# Side-chain recognition between a minibinder and a GntR family regulator

The target is a GntR family transcriptional regulator from Streptomycetaceae, and the sequence used here may represent a single domain of it. Its binding site consists of short strands and neighbouring loops, against which an 81-residue minibinder lays two helices.

Target sequence: MEYEYVRIANDLQRQIESGKIPAGGKLPGEIELADVYRVSAGTVRRAVRELRERGLVGTLPAKGTYVLGKRDST

Starting binder: SNEPYDPATEAEARELARILSHLVRQIVKRFREGDAVGRRSNEATFFELVRDYQRHPSAKLRAVANRYLRIYERDTRPFTQ

In silico complex, binder last:
Amino acid sequence: MEYEYVRIANDLQRQIESGKIPAGGKLPGEIELADVYRVSAGTVRRAVRELRERGLVGTLPAKGTYVLGKRDST
Amino acid sequence: SNEPYDPATEAEARELARILSHLVRQIVKRFREGDAVGRRSNEATFFELVRDYQRHPSAKLRAVANRYLRIYERDTRPFTQ
């Protein structure tokens, strides 16, 4: 069984990898994602942190979270 | 002017550089693929960030924005001449 934040992170990763959320695009904000997934904003923050740890997104204060392409894994 | 070291500003500068670098690479890829829609979308994000950070109070963050604008101009020149 997966934690909810892991399920959300995996789903967002699939969307990034498939191009549904395009590389160089911006993730929806925490409130919008919380509504889409029917979870708390705190659960969304944990999911986005997971994506950042995976190298899939970058976050700028007051600007939001941006989708990076596949992380440089040389 | 000489800006004191600030770990939060350094971290933001690294993230901004990563994001802008990635956007430039995506824009060049879209030029090569002939994907004008995807390219225009990536450019909109890139220039929004550059514009905002060129006006940032931190000289370090302004420098990152200006550096990546120059990189964009250099790397897209083969497609816009």

All structures and binding outcomes described here are computed, not measured.

In the starting complex, the binder's first helix places E12 against target P61, E15 and L16 against L60, and I19 across G58, L60 and Y66. Further along, binder H22, L23 and Q26 meet target L68, G24 and A23, respectively. From the second helix, N42 hydrogen-bonds to the backbone of target A23, while T45, L49, D52 and Y53 between them cover target L60, K63 and Y66. Each mutant is made from and compared with the parent, meaning the best design up to that point.

Mutant 1. E15M replaces a first-helix glutamate that rests against target L60. The E15M variant probably binds the target better, according to the prediction, and becomes the parent. Methionine keeps the L60 contact and also reaches target G58. A flexible, uncharged chain likely suits this patch better than a carboxylate, since it can lie along the leucine and approach the strand where glycine leaves room.

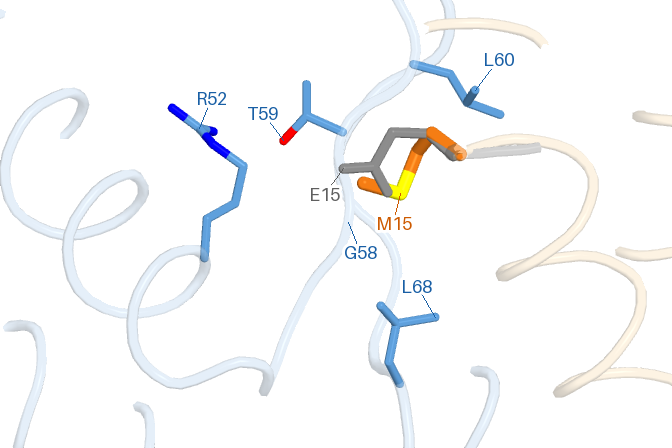
E15M near target G58, T59 and L60, with the old side chain in gray, the new one in orange and target residues in blue. Only one of the repeated predictions is pictured each time, with dashes for its possible hydrogen bonds; a bond that most other predictions lack is treated as absent in the text.

Mutant 2. I19W alters a first-helix isoleucine that, in the parent, sits against target L60, Y66 and L68. Under I19W, the interface is expected to become much weaker, and I19 is kept. The mutant cannot be placed on the target with confidence, so its contacts are unknown. The indole ring is plausibly too large for a position already surrounded by target side chains.

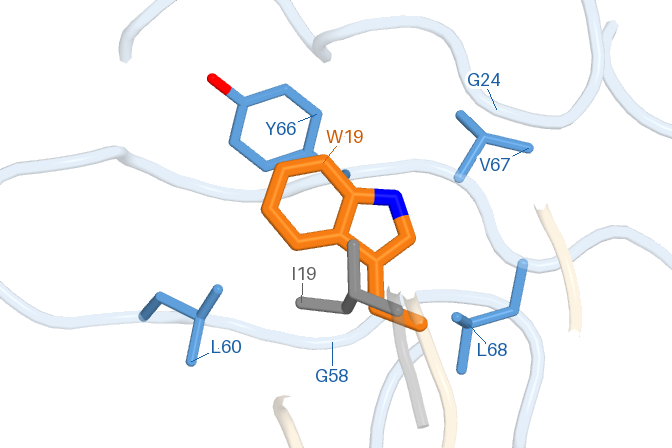
I19W among target G58, L60, Y66 and L68.

Mutant 3. R18A shortens a first-helix arginine that leans on target L68. Against the target, the R18A form is predicted to perform on a par with the parent, which stays unchanged. Alanine only grazes L68, suggesting that neither the arginine's fuller contact nor its charge makes much net contribution.

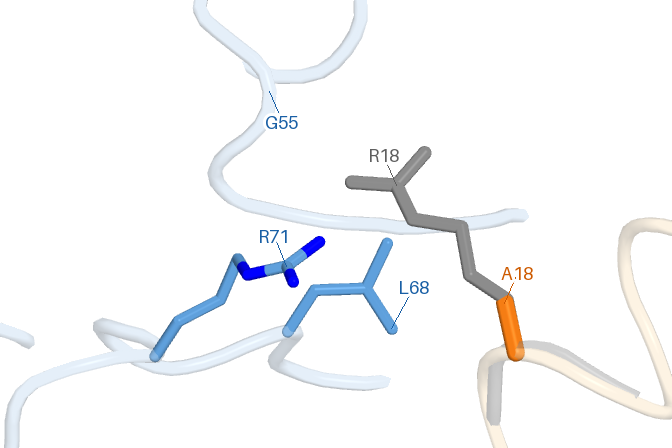
R18A beside target G55, L68 and R71.

Mutant 4. R30I changes an arginine, late in the first helix, that just brushes target P22 and A23. Carrying R30I, the binder is modelled as binding worse than the parent, and the mutation is dropped. Isoleucine makes no lasting target contact. Elsewhere, binder M15 gains contact with target L68, and binder H22 meets A23 and hydrogen-bonds to the L68 backbone, while binder N42 loses its bond to A23. The cost may come from losing the arginine's reach or its stronger preference for a helix.

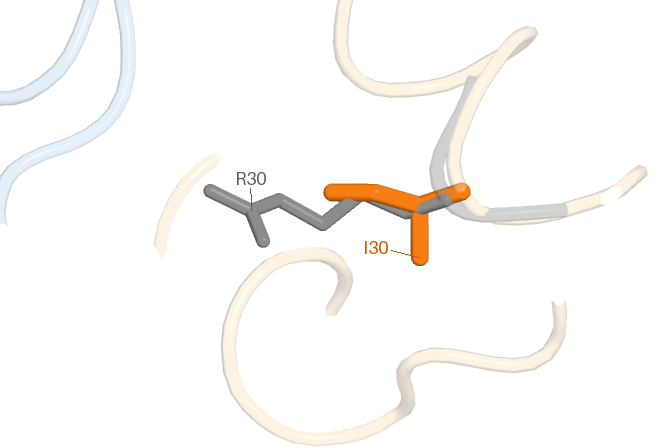
R30I, with the old binder laid onto the new pose and no target residue near enough to draw.

Mutant 5. R18W puts a large aromatic residue in place of the arginine lying against target L68. The R18W variant is predicted to bind the target far worse, so R18 remains. Tryptophan still contacts L68, and binder H22 gains a hydrogen bond to that residue's backbone, so the contacts do not explain the loss. Since alanine is tolerated here, the ring's rigid bulk is a likelier cause than the missing charge.

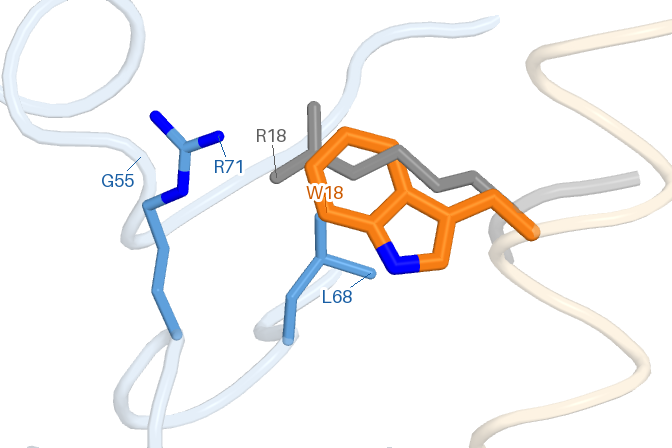
R18W with target G55, L68 and R71.

Mutant 6. M15Y exchanges the methionine covering target G58 and L60 for tyrosine. Under M15Y, the computed interface becomes much weaker, and methionine stays. Tyrosine retains G58 but gives up L60. Binder N42 also loses its hydrogen bond to target A23, and binder D52 its packing against target K63, although binder E48 gains a salt bridge to that lysine. The stiff ring probably cannot follow the surface as methionine does, and may shift the seating of the second helix.

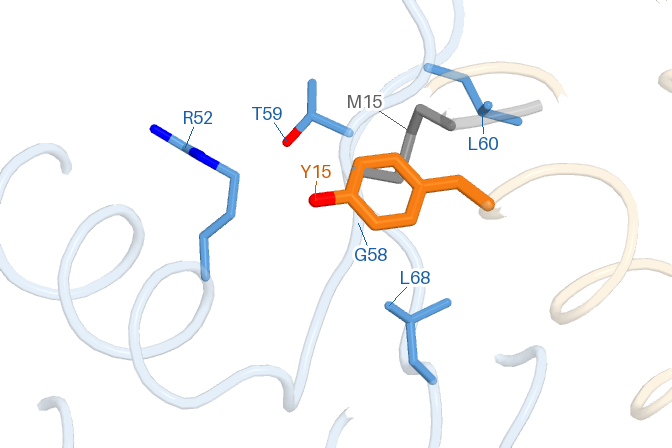
M15Y next to target G58, T59 and L60.

Mutant 7. R30P substitutes proline for the arginine at the fringe of target P22 and A23. The R30P form is expected to perform worse against the target than the parent and is set aside. Proline has no persistent target contact. As with isoleucine, binder M15 picks up target L68, binder H22 picks up A23, and the hydrogen bond from binder N42 disappears. Proline lacks a backbone amide hydrogen and may disturb the helix, though the similar result with isoleucine points to the loss of arginine itself.

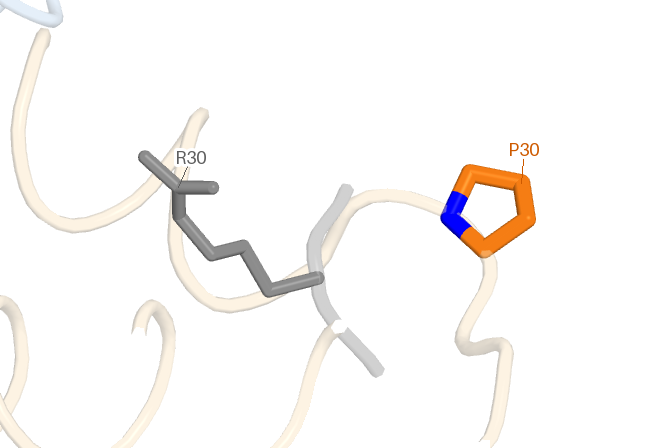
R30P, with the old binder superimposed on the new pose and no target residue within drawing distance.

Mutant 8. L49Y replaces a second-helix leucine nestled among target L60, K63 and Y66. Carrying L49Y, the binder is predicted to bind far worse than the parent, which keeps its leucine. No reliable bound arrangement emerges for this mutant. As at binder position 19, the likely explanation is that a space suited to an aliphatic side chain cannot accept a longer, rigid aromatic one.

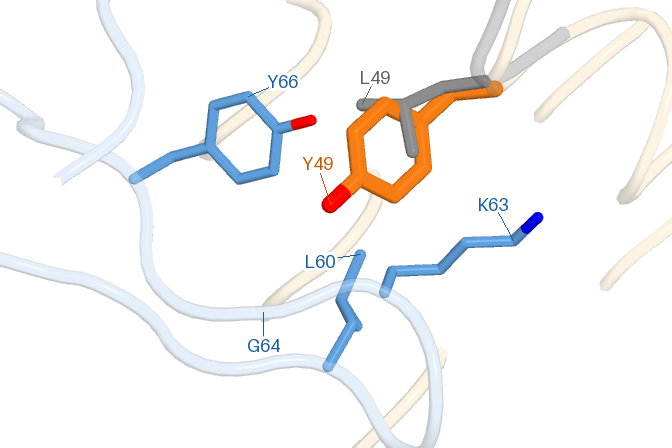
L49Y among target L60, K63, G64 and Y66.

Mutant 9. V24I adds one carbon to a first-helix valine that has no regular contact with the target. The V24I variant and the parent are predicted to bind about equally, and the parent stands. Isoleucine likewise stays clear of the target, so this conservative mutation presumably leaves the binding face undisturbed.

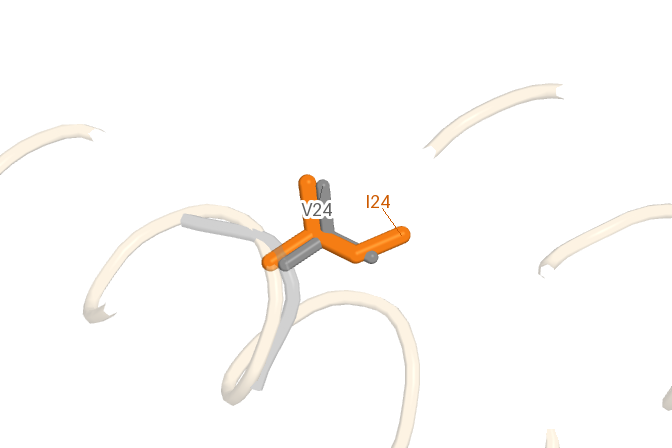
V24I in the binder, with no target residue close enough to show.

Mutant 10. R30F places phenylalanine where arginine lightly touches target P22 and A23. Under R30F, the modelled interface becomes weaker, and arginine is retained. The ring finds no stable partner on the target, and contacts elsewhere are unchanged. Loss of the binder's N42 hydrogen bond therefore cannot explain every result at position 30. All three replacements remove a long, charged side chain, which may support the helix or interact loosely with the target loop, but the contacts do not settle the matter.

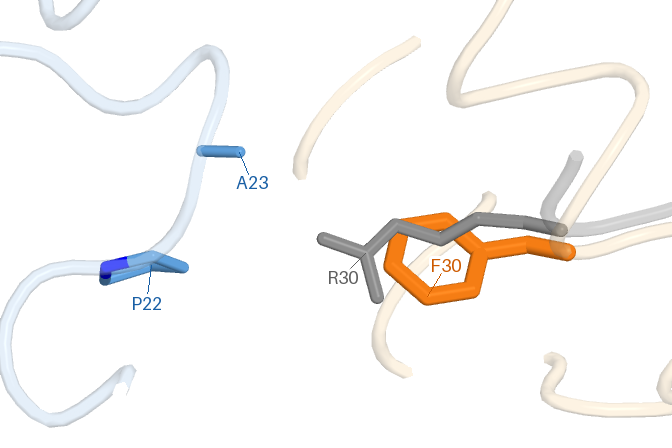
R30F near target P22 and A23.

Mutant 11. H22V removes a first-helix histidine that lies against target L68 and hydrogen-bonds to the backbone of target G24 and G69. Against the target, the H22V form is computed to perform better than the parent, making E15M/H22V the new parent. Valine fits against target A23 and L68. The histidine's hydrogen bonds are gone, as is the one from binder N42 to A23. Those bonds may barely have repaid the cost of stripping water from polar groups, whereas valine buries nonpolar surface without that penalty.

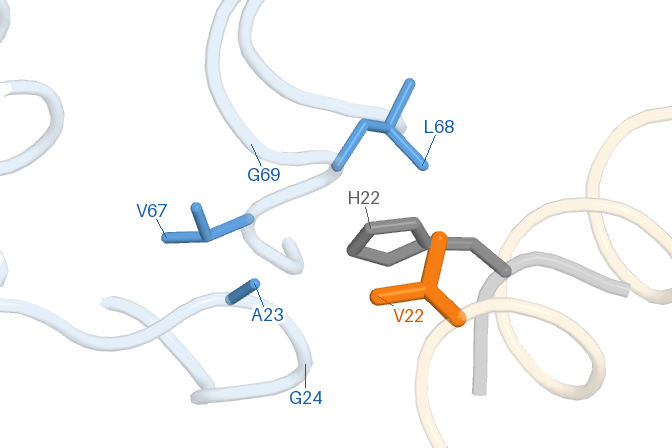
H22V with target A23, G24, L68 and G69.

Mutant 12. N42L changes the second-helix asparagine, which now only skims target A23. Carrying N42L, the binder is expected to bind better than the parent, and E15M/H22V/N42L is carried forward. Leucine settles against target G24. Glycine leaves the loop backbone open to close approach, and a nonpolar side chain probably uses that surface better than an amide that no longer has a hydrogen-bond partner on the target.

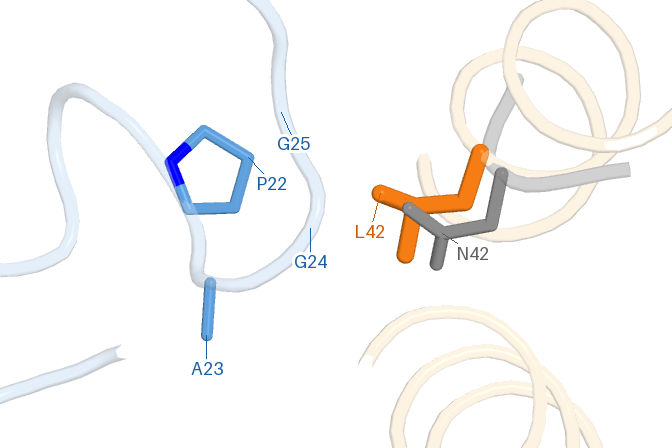
N42L beside target P22, A23, G24 and G25.

Mutant 13. D52E lengthens a second-helix aspartate that contacts target K63. In the prediction, the D52E variant binds about as well as the parent, and it is not adopted. Glutamate still meets K63, while binder L49 loses its contact with that lysine. Both acids offer a negative charge near a flexible, positive side chain, which may explain why the extra length matters little.

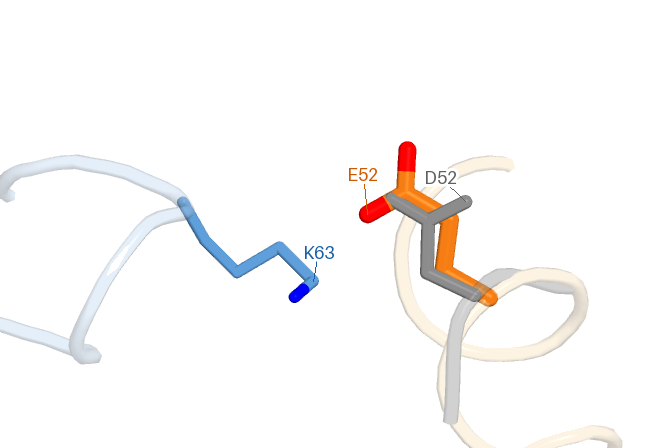
D52E alongside target K63.

Mutant 14. L42M swaps the leucine resting on target G24 for methionine. Under L42M, the interface is predicted to become neither appreciably stronger nor weaker, so leucine stays. Methionine keeps G24 and extends to target P22. The wider reach brings no evident benefit, suggesting that either nonpolar side chain covers this loop adequately.

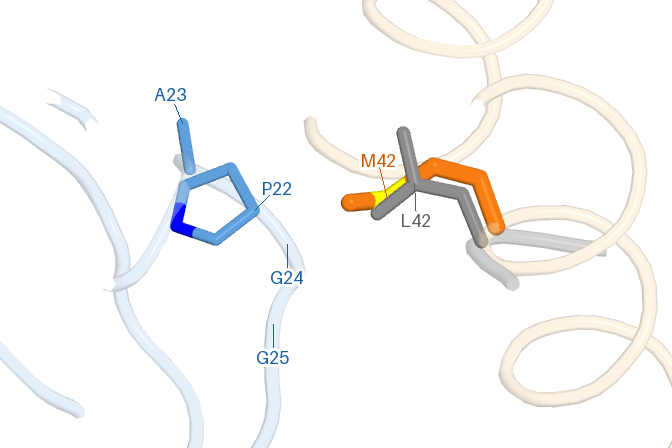
L42M near the target loop from P22 to G25.

Mutant 15. V22N introduces an amide in place of the valine touching target A23 and L68. The V22N form performs worse than the parent in the prediction, and valine is kept. Asparagine holds the A23 contact but trades packing against L68 for a hydrogen bond to its backbone. Binder Q26 and L42 gain contact with target P22, and L42 leaves G24. As with histidine, backbone hydrogen bonding from this position appears to be worth less than a compact nonpolar fit.

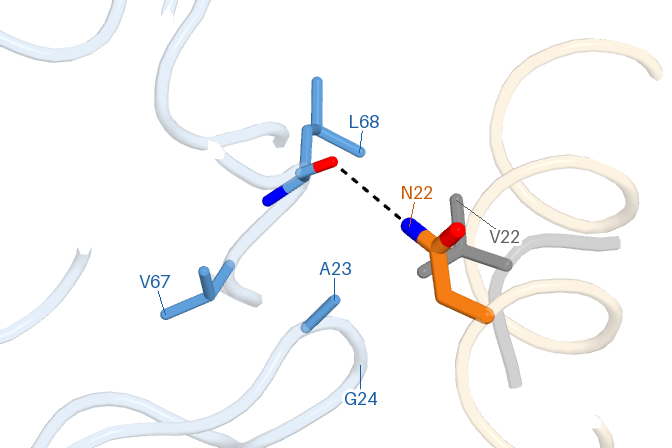
V22N with target A23, G24, V67 and L68.

Mutant 16. Q26E converts a first-helix glutamine lying against target A23 into its acidic counterpart. Carrying Q26E, the binder is expected to bind much like the parent, which is retained. Glutamate makes the same contact with A23, so the shape the two residues share seems to matter more here than charge.

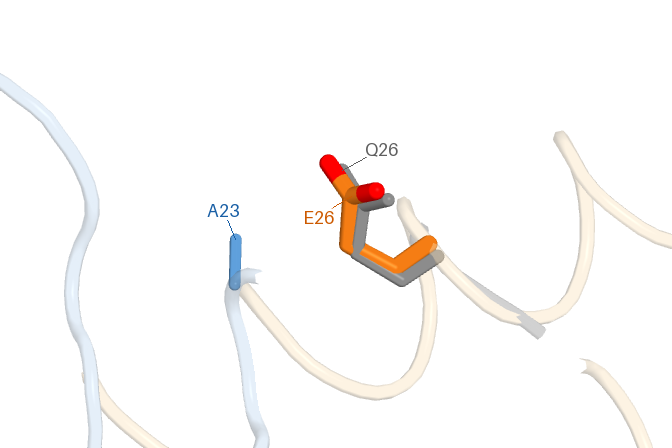
Q26E next to target A23.

The best design of the series is E15M/H22V/N42L. It is predicted to bind far better than the starting binder, and its interface is modelled with confidence.

Final binder: SNEPYDPATEAEARMLARILSVLVRQIVKRFREGDAVGRRSLEATFFELVRDYQRHPSAKLRAVANRYLRIYERDTRPFTQ

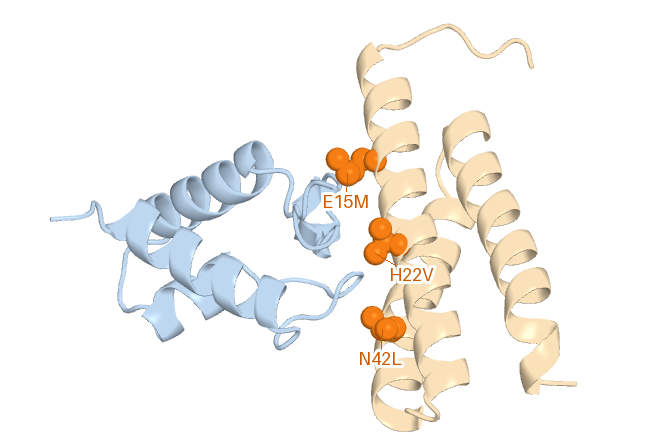
The whole final complex, with the target in pale blue, the binder in pale orange and the side chains that differ from the start as orange spheres.

For this target, the predictions favor a largely nonpolar binding face built from side chains of moderate size. Binder M15, I19 and L49 appear to carry the interface over target G58, L60 and Y66. Position 15 does best with flexible methionine, while 19 and 49 suit branched aliphatic residues. Toward the target's A23 and G24 loop, the preference is for compact valine at binder position 22, which also reaches target L68, and for leucine or methionine at 42. Binder E12, L16, L23, T45 and Y53 complete the contact surface, but their preferences are untested.

The rim allows more freedom. Predicted binding changes little with alanine at binder position 18, glutamate at 26, or either acid at 52 opposite target K63, although arginine is preferred at 30 despite its faint contact. The predictions argue against trading nonpolar packing at 22 or 42 for polar side chains, and most strongly against large aromatic rings at 15, 18, 19 and 49.